The target was a transcriptional regulator of the TraR/DksA family from Alkalimonas.

Target sequence: MSIRLNQLRTRLLEEQQQLQQHIAHVLAGQPSLDYQQLHLKLQQLPLPRWPELLLHWHTPELRGPSKRLEAVQAALSQMEIGLYGICCDCENRIEAKRLERDPAEQRCAQCRFSG

Starting minibinder sequence: QKEIIKAIVKLIRELVKQGPSEEEIEEILKKIIREFGGGHLDEDEIEKLLESVLPYFRVLRRRRRRRQ

The predicted pose of the binder on its target:
Amino acid sequence: MSIRLNQLRTRLLEEQQQLQQHIAHVLAGQPSLDYQQLHLKLQQLPLPRWPELLLHWHTPELRGPSKRLEAVQAALSQMEIGLYGICCDCENRIEAKRLERDPAEQRCAQCRFSG
Amino acid sequence: QKEIIKAIVKLIRELVKQGPSEEEIEEILKKIIREFGGGHLDEDEIEKLLESVLPYFRVLRRRRRRRQ
């Protein structure tokens, strides 16, 4: 379990880094004053605060990456506090196969397809 | 430090059922961290603990609010 958990953690950390770089790249490549202001604000924030700002900003092309970053960070936080693999809706354990497919999965199959 | 986090997690999971806002969740977490730290944590330490748990609680709260 701890070896498998470390492998899943490593995947999440790599994806977090890739998401951070992708978001920064998109913002740096746009001449829009709006994107330049957002980029400057993000540079002043620790990474855990990024999804909060990004999801309130009107950036449709970053909505997907921002939601993904939020899910990745939530899974990493769960590992820190000892709750990784626990469904956020029903508190039952998330199926191992679902976590192998997506380490950032937050819901068991029952809750995901029922709600 | 981990014992403080465990106590905070148990308390917040119950409070999230009551439907606090995003701003309320962060303020409640800060108050709990300060109280459990007994005044021995400076503001940087409080912020770091908050940042380590906040991403999970934001997702947890978002799920609860959508179902209410």

Nothing was measured in the laboratory; all structures and binding effects were computed predictions.

## Round 1: position 26

The first swap was E to R at position 26, in the binder's second helix, where the glutamate formed a salt bridge with target R49. Predicted affinity stayed about the same, and the starting design remained the baseline.

The arginine put a positive charge beside target R49, while binder E47 lost its bridge to that residue and binder E51 left target P46 and P48. These losses cost surprisingly little, suggesting a tolerant patch.

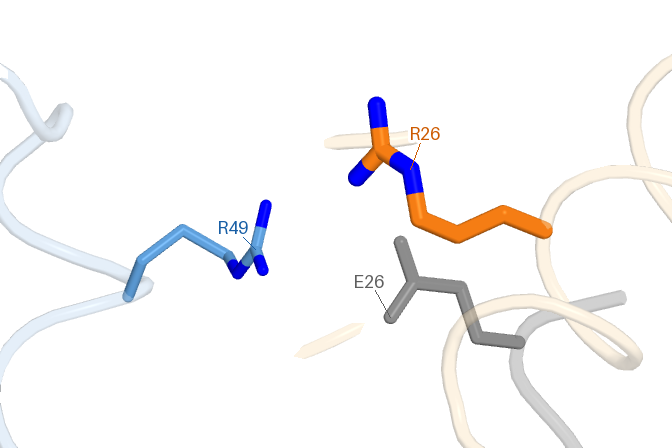
E to R at position 26 near target R49, with the old side chain in gray, the new one in orange and the target in blue. Only one of the repeated predictions is pictured each time, with dashes for its possible hydrogen bonds; the description keeps to bonds found in a majority of the models.

## Round 2: positions 55 and 62

Two swaps came together in helix 3: P to V at position 55 and R to K at position 62. The proline had rested against target Q73, and the arginine had paired with target E70. Predicted binding was weaker, and neither swap was kept.

The valine lay against target S77 instead, while the lysine preserved the salt bridge. That made the proline's loss the likelier cause, although neither swap was tested alone.

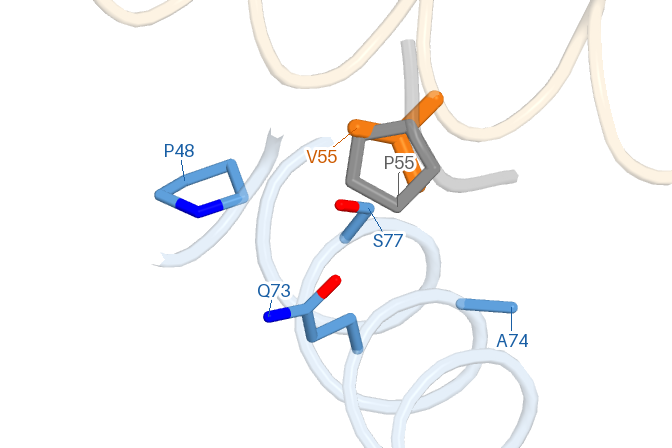
P to V at position 55, with target P48, Q73, A74 and S77.

## Round 3: position 51

This round swapped E to Q at position 51, a helix 3 residue lying against target P46 and P48. Predicted binding was essentially unchanged, so the baseline stood.

Glutamine touched the same prolines. It resembles glutamate in shape but is neutral, so this contact probably did not depend on charge.

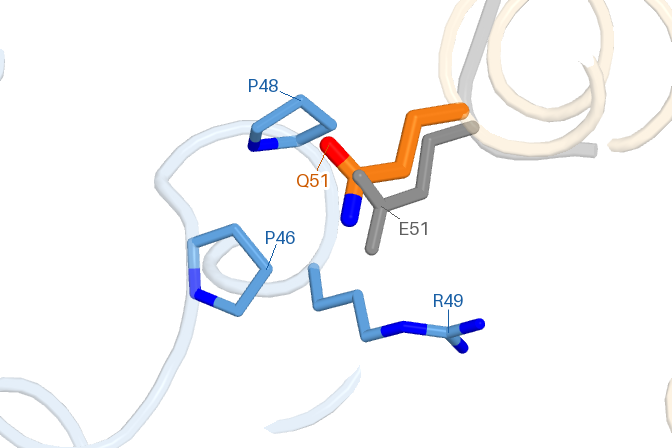
E to Q at position 51, with target P46, P48 and R49.

## Round 4: position 13

In helix 1, R to K at position 13 replaced an arginine that both leaned on target E91 and formed a salt bridge with it. The variant was expected to bind about as well as the baseline and was not adopted.

Lysine retained the bridge without the close packing, suggesting that a positive charge was sufficient here.

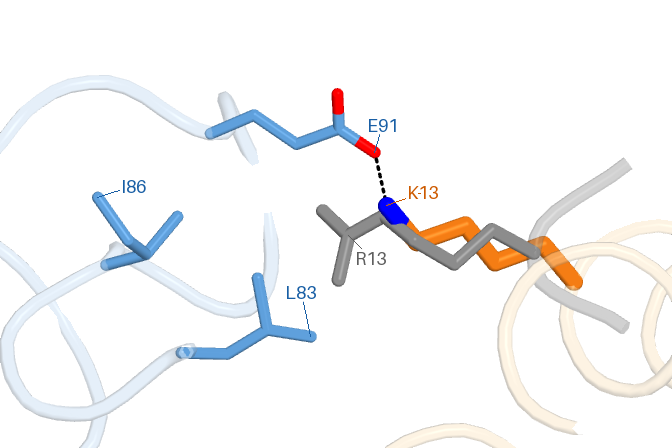
R to K at position 13, with target L83, I86 and E91.

## Round 5: positions 13 and 62

R to K at position 13 returned alongside R to I at position 62. The arginines had paired with target E91 and E70, respectively. Predicted affinity held level, and the baseline was retained.

The lysine again bridged to target E91, but the isoleucine only grazed target E70. The salt bridge at position 62 therefore seemed dispensable, at least with a bulky side chain in its place.

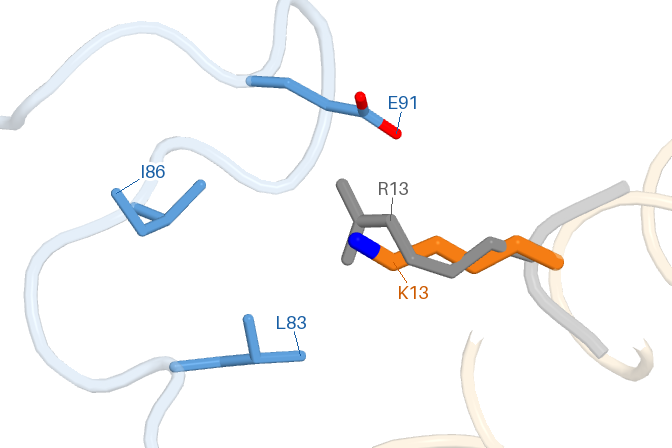
R to K at position 13, shown with target L83, I86 and E91.

## Round 6: position 55

The swap was P to R at position 55, where the proline met target Q73. Predicted affinity decreased sharply, and the swap was discarded.

The complex could not be modelled reliably, so no new contacts could be read. A long, charged side chain may simply not have fitted where the compact ring had sat.

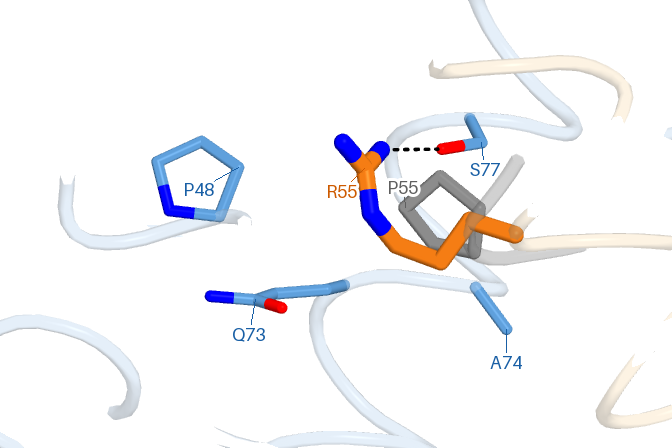
P to R at position 55, with target P48, Q73, A74 and S77.

## Round 7: position 5

I to S at position 5 replaced a helix 1 residue in hydrophobic contact with target I81. The swap was predicted to improve binding and entered the baseline.

The serine made no consistent contact, but binder V53 now reached target I81. Removing a branched side chain may have let the binder settle differently against the target.

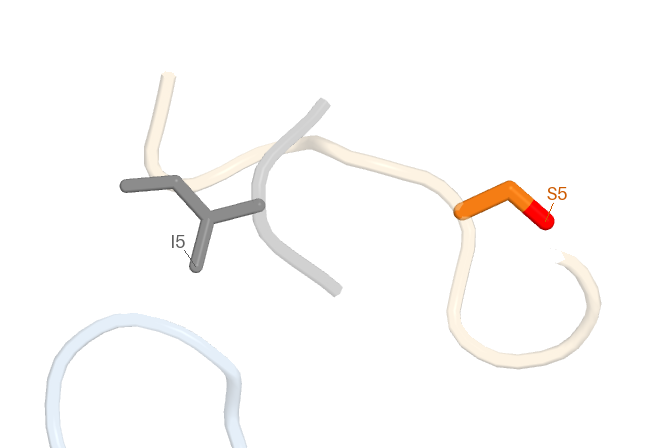
I to S at position 5, with the old binder overlaid on the new pose and no target residue near enough to draw.

## Round 8: position 64

Next came R to W at position 64, late in helix 3. The arginine had hydrogen-bonded to the backbone of target C88 in the starting design, but had no stable partner in the current baseline. Predicted binding was stronger, and the tryptophan was carried forward.

It had no stable partner either. Binder R67 came to rest on target D89, while binder V9 left target I81. The benefit may have been indirect, and the contacts did not clearly explain it.

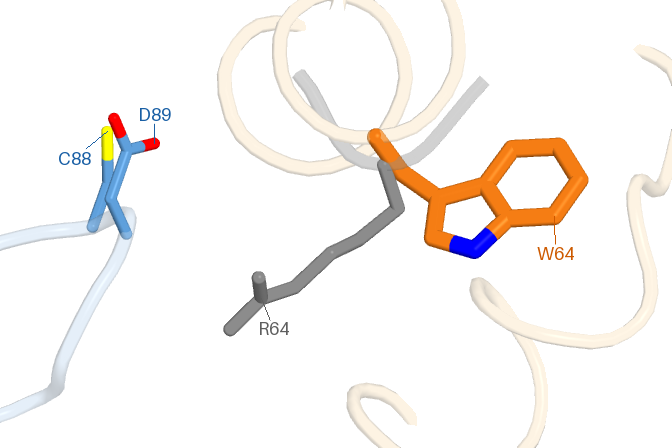
R to W at position 64, with target C88 and D89.

## Round 9: position 55

P to T at position 55 replaced the proline beside target Q73. The result was expected to be a weaker binder and was set aside.

Like valine, threonine contacted target S77, and binder E26 and E47 lost their bridges to target R49. Both valine and threonine branch close to the backbone, and perhaps neither could reproduce the fit or helix shape that proline provided.

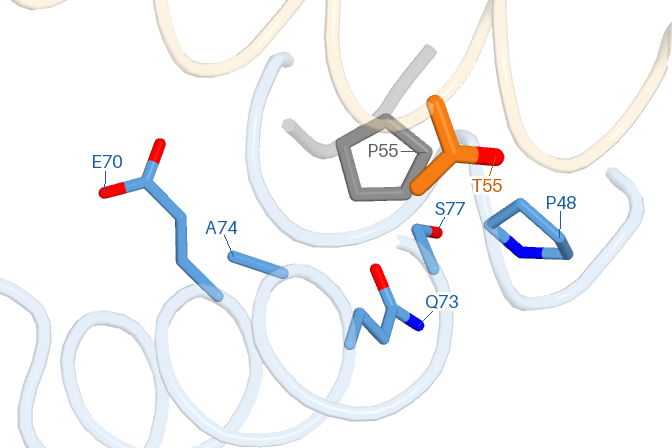
P to T at position 55, with target P48, E70, Q73, A74 and S77.

## Round 10: position 48

This round swapped K to R at position 48, a helix 3 site with no lasting target contact. Predicted affinity hardly moved, leaving the baseline as it was.

The arginine found no partner either, so exchanging these two positive residues presumably mattered little.

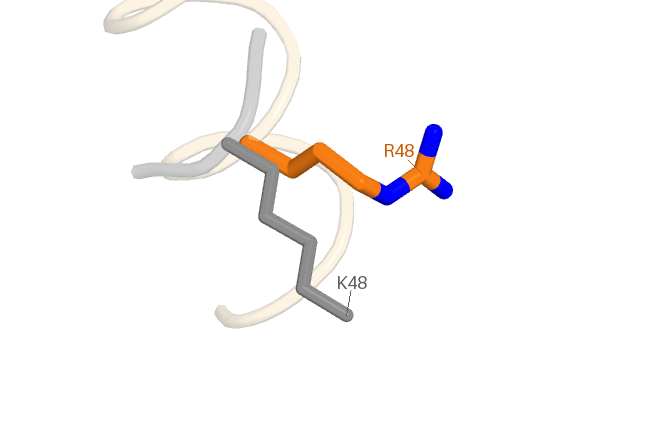
K to R at position 48, with no target residue near enough to draw.

## Round 11: positions 13 and 47

R to Q at position 13 was combined with E to P at position 47, in helix 3. The old residues had formed salt bridges with target E91 and R49, respectively. The pair was predicted to impair binding severely and was dropped.

Neither new residue held a target contact, and binder E51 shifted from target P46 and P48 to target R49. The bridge from position 47 had vanished harmlessly in round 1, so the lost charge at position 13 or a helix distorted by proline seemed likelier causes. Their effects could not be separated.

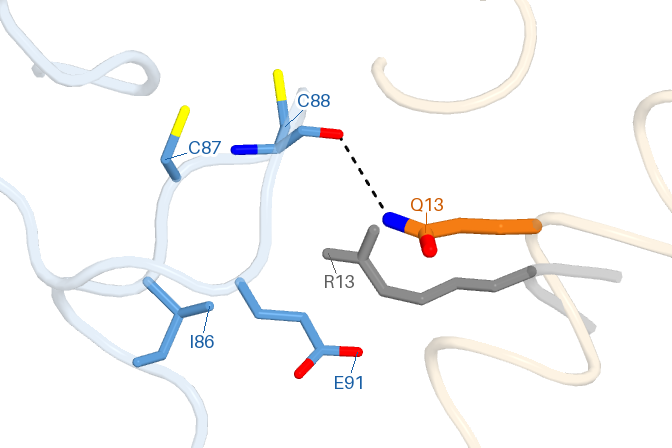
R to Q at position 13, with target I86, C87, C88 and E91.

## Round 12: positions 6 and 63

The swaps were K to M at position 6, in helix 1, and R to E at position 63, in helix 3. The lysine had no regular contact. The arginine touched target C88 and bridged to target D89, but also pressed against the similarly charged target R107. Predicted affinity increased, and both swaps joined the baseline.

The methionine nestled against target L83 and E91, and the glutamate formed a salt bridge with target R107. Binder K2 and S5 also reached target L83, while binder V9 loosened from it. Added nonpolar contact and relieved repulsion were both plausible contributions, but neither was isolated.

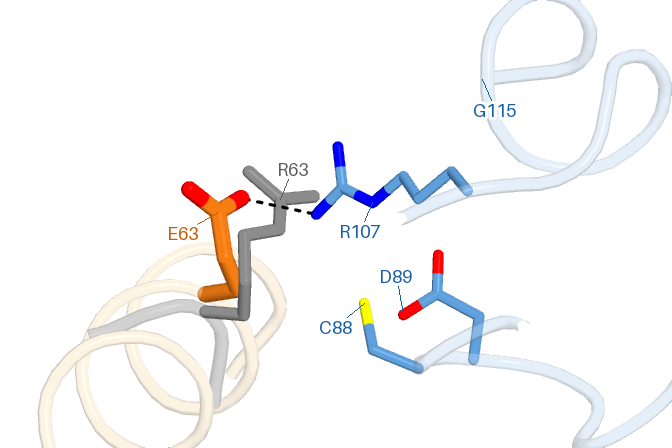
R to E at position 63, with target C88, D89, R107 and G115.

## Round 13: position 5

S to K at position 5 replaced a serine that by now touched target I81 and L83 and hydrogen-bonded to the backbone of I81. Predicted binding was much weaker, so the serine stayed.

The lysine still touched target I81 but lacked the hydrogen bond. Binder K2 also left target L83, and binder M6 left target E91. With serine preferred over both isoleucine and lysine, the site appeared to suit a small polar residue.

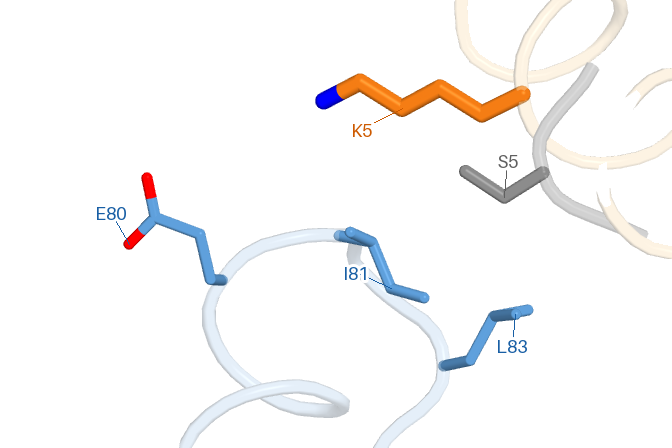
S to K at position 5, with target E80, I81 and L83.

## Round 14: positions 52 and 59

Helix 3 received S to A at position 52 and V to F at position 59. The serine had a backbone hydrogen bond to target S77, and the valine sat against target E70 and A74. Predicted affinity decreased, and the baseline was kept.

Alanine preserved the hydrogen bond and added contact with target E80, while phenylalanine extended its reach to target C88 and Q106. However, binder K2 and M6 lost their hold on target L83. The large ring may have displaced helix 1, though the alanine could also have contributed.

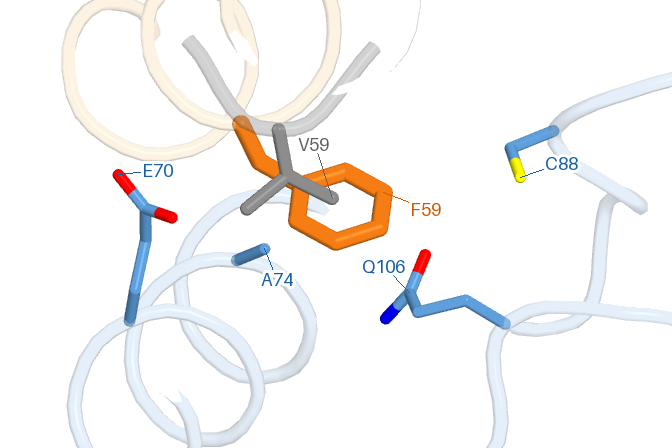
V to F at position 59, with target E70, A74, C88 and Q106.

## Round 15: position 27

E to A at position 27 altered a helix 2 residue with no persistent target contact. The variant was expected to be a far weaker binder and was not kept.

The alanine made no steady contact either, yet binder K2 and S5 left target L83, and binder M6 left target E91. No local contact explained this, although an effect on the binder's own fold or charge balance was possible.

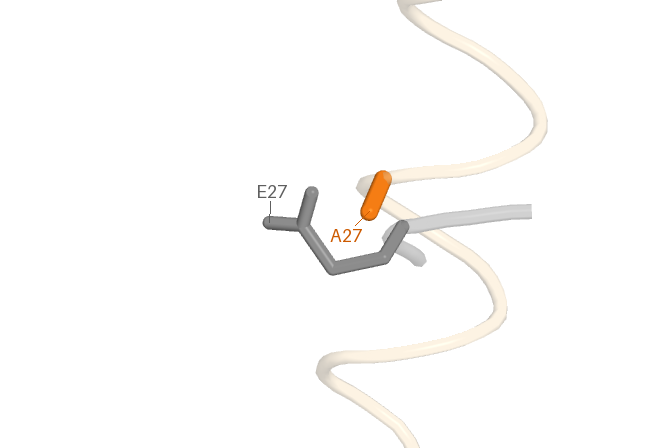
E to A at position 27, with no target residue near enough to draw.

## Round 16: position 9

In helix 1, V to K at position 9 replaced a valine that only brushed target L83. The swap was predicted to impair binding greatly, and the valine was retained.

The lysine lay against target L83, while binder K2 and S5 lost contact with it. A long, charged residue probably suited this hydrophobic spot poorly and crowded out its neighbors.

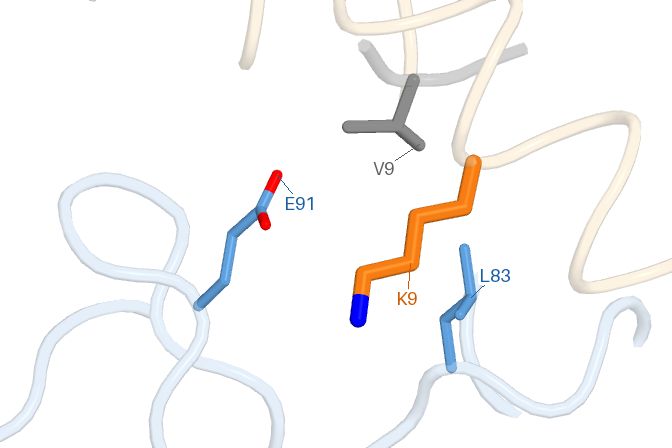
V to K at position 9, with target L83 and E91.

## Round 17: position 62

R to S at position 62 replaced the arginine paired with target E70. Predicted binding was weaker, and the baseline stood.

The serine had no stable contact, and binder K2 slipped off target L83. Because isoleucine had been tolerated without a salt bridge, lost bulk seemed a better explanation than lost charge alone.

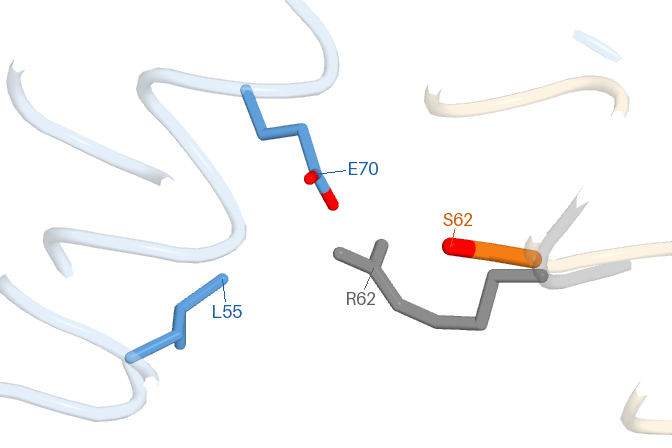
R to S at position 62, with target L55 and E70.

## The resulting design

The best design was the baseline from round 12, combining I to S at position 5, K to M at position 6, R to E at position 63 and R to W at position 64. Its predicted binding was far stronger than the starting design's, and its interface was modelled with confidence.

Final sequence: QKEISMAIVKLIRELVKQGPSEEEIEEILKKIIREFGGGHLDEDEIEKLLESVLPYFRVLRREWRRRQ

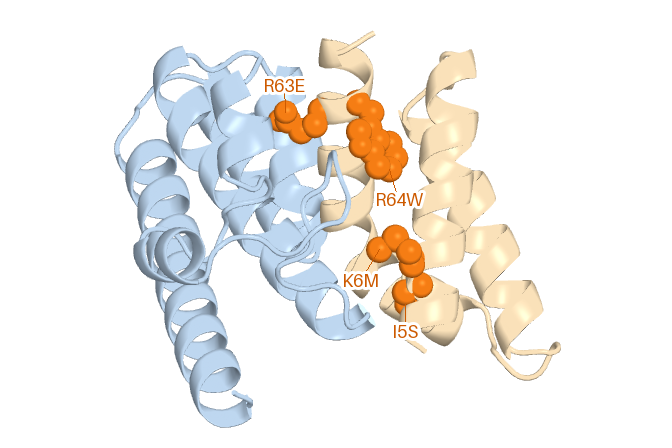
The whole final complex, with the target in pale blue, the binder in pale orange and side chains that differ from the start as orange spheres.

## What the predictions favored

Along helix 1, the predictions favored a close fit around target I81 and L83: a small polar residue at position 5, a flexible nonpolar one at 6 and a compact nonpolar one at 9. Either arginine or lysine at position 13 complemented target E91.

Along helix 3, they favored binder P55 against target Q73, a sizeable residue at 62 and tryptophan at 64, which ultimately hydrogen-bonded to the backbone of target C88. An acid at 63 complemented target R107, though it was tested only together with binder M6. Binder Y56, never varied, covered target Q78 and I81, while binder V59 fitted against target E70 and A74.

The swaps to avoid were lysine at 5 or 9, any tested replacement of the proline at 55, serine at 62 and alanine at 27. Glutamine at 13 with proline at 47, and alanine at 52 with phenylalanine at 59, were disfavored as pairs. Once helix 1 had settled around target L83, every swap that disturbed that fit weakened predicted binding, even when it added contacts elsewhere.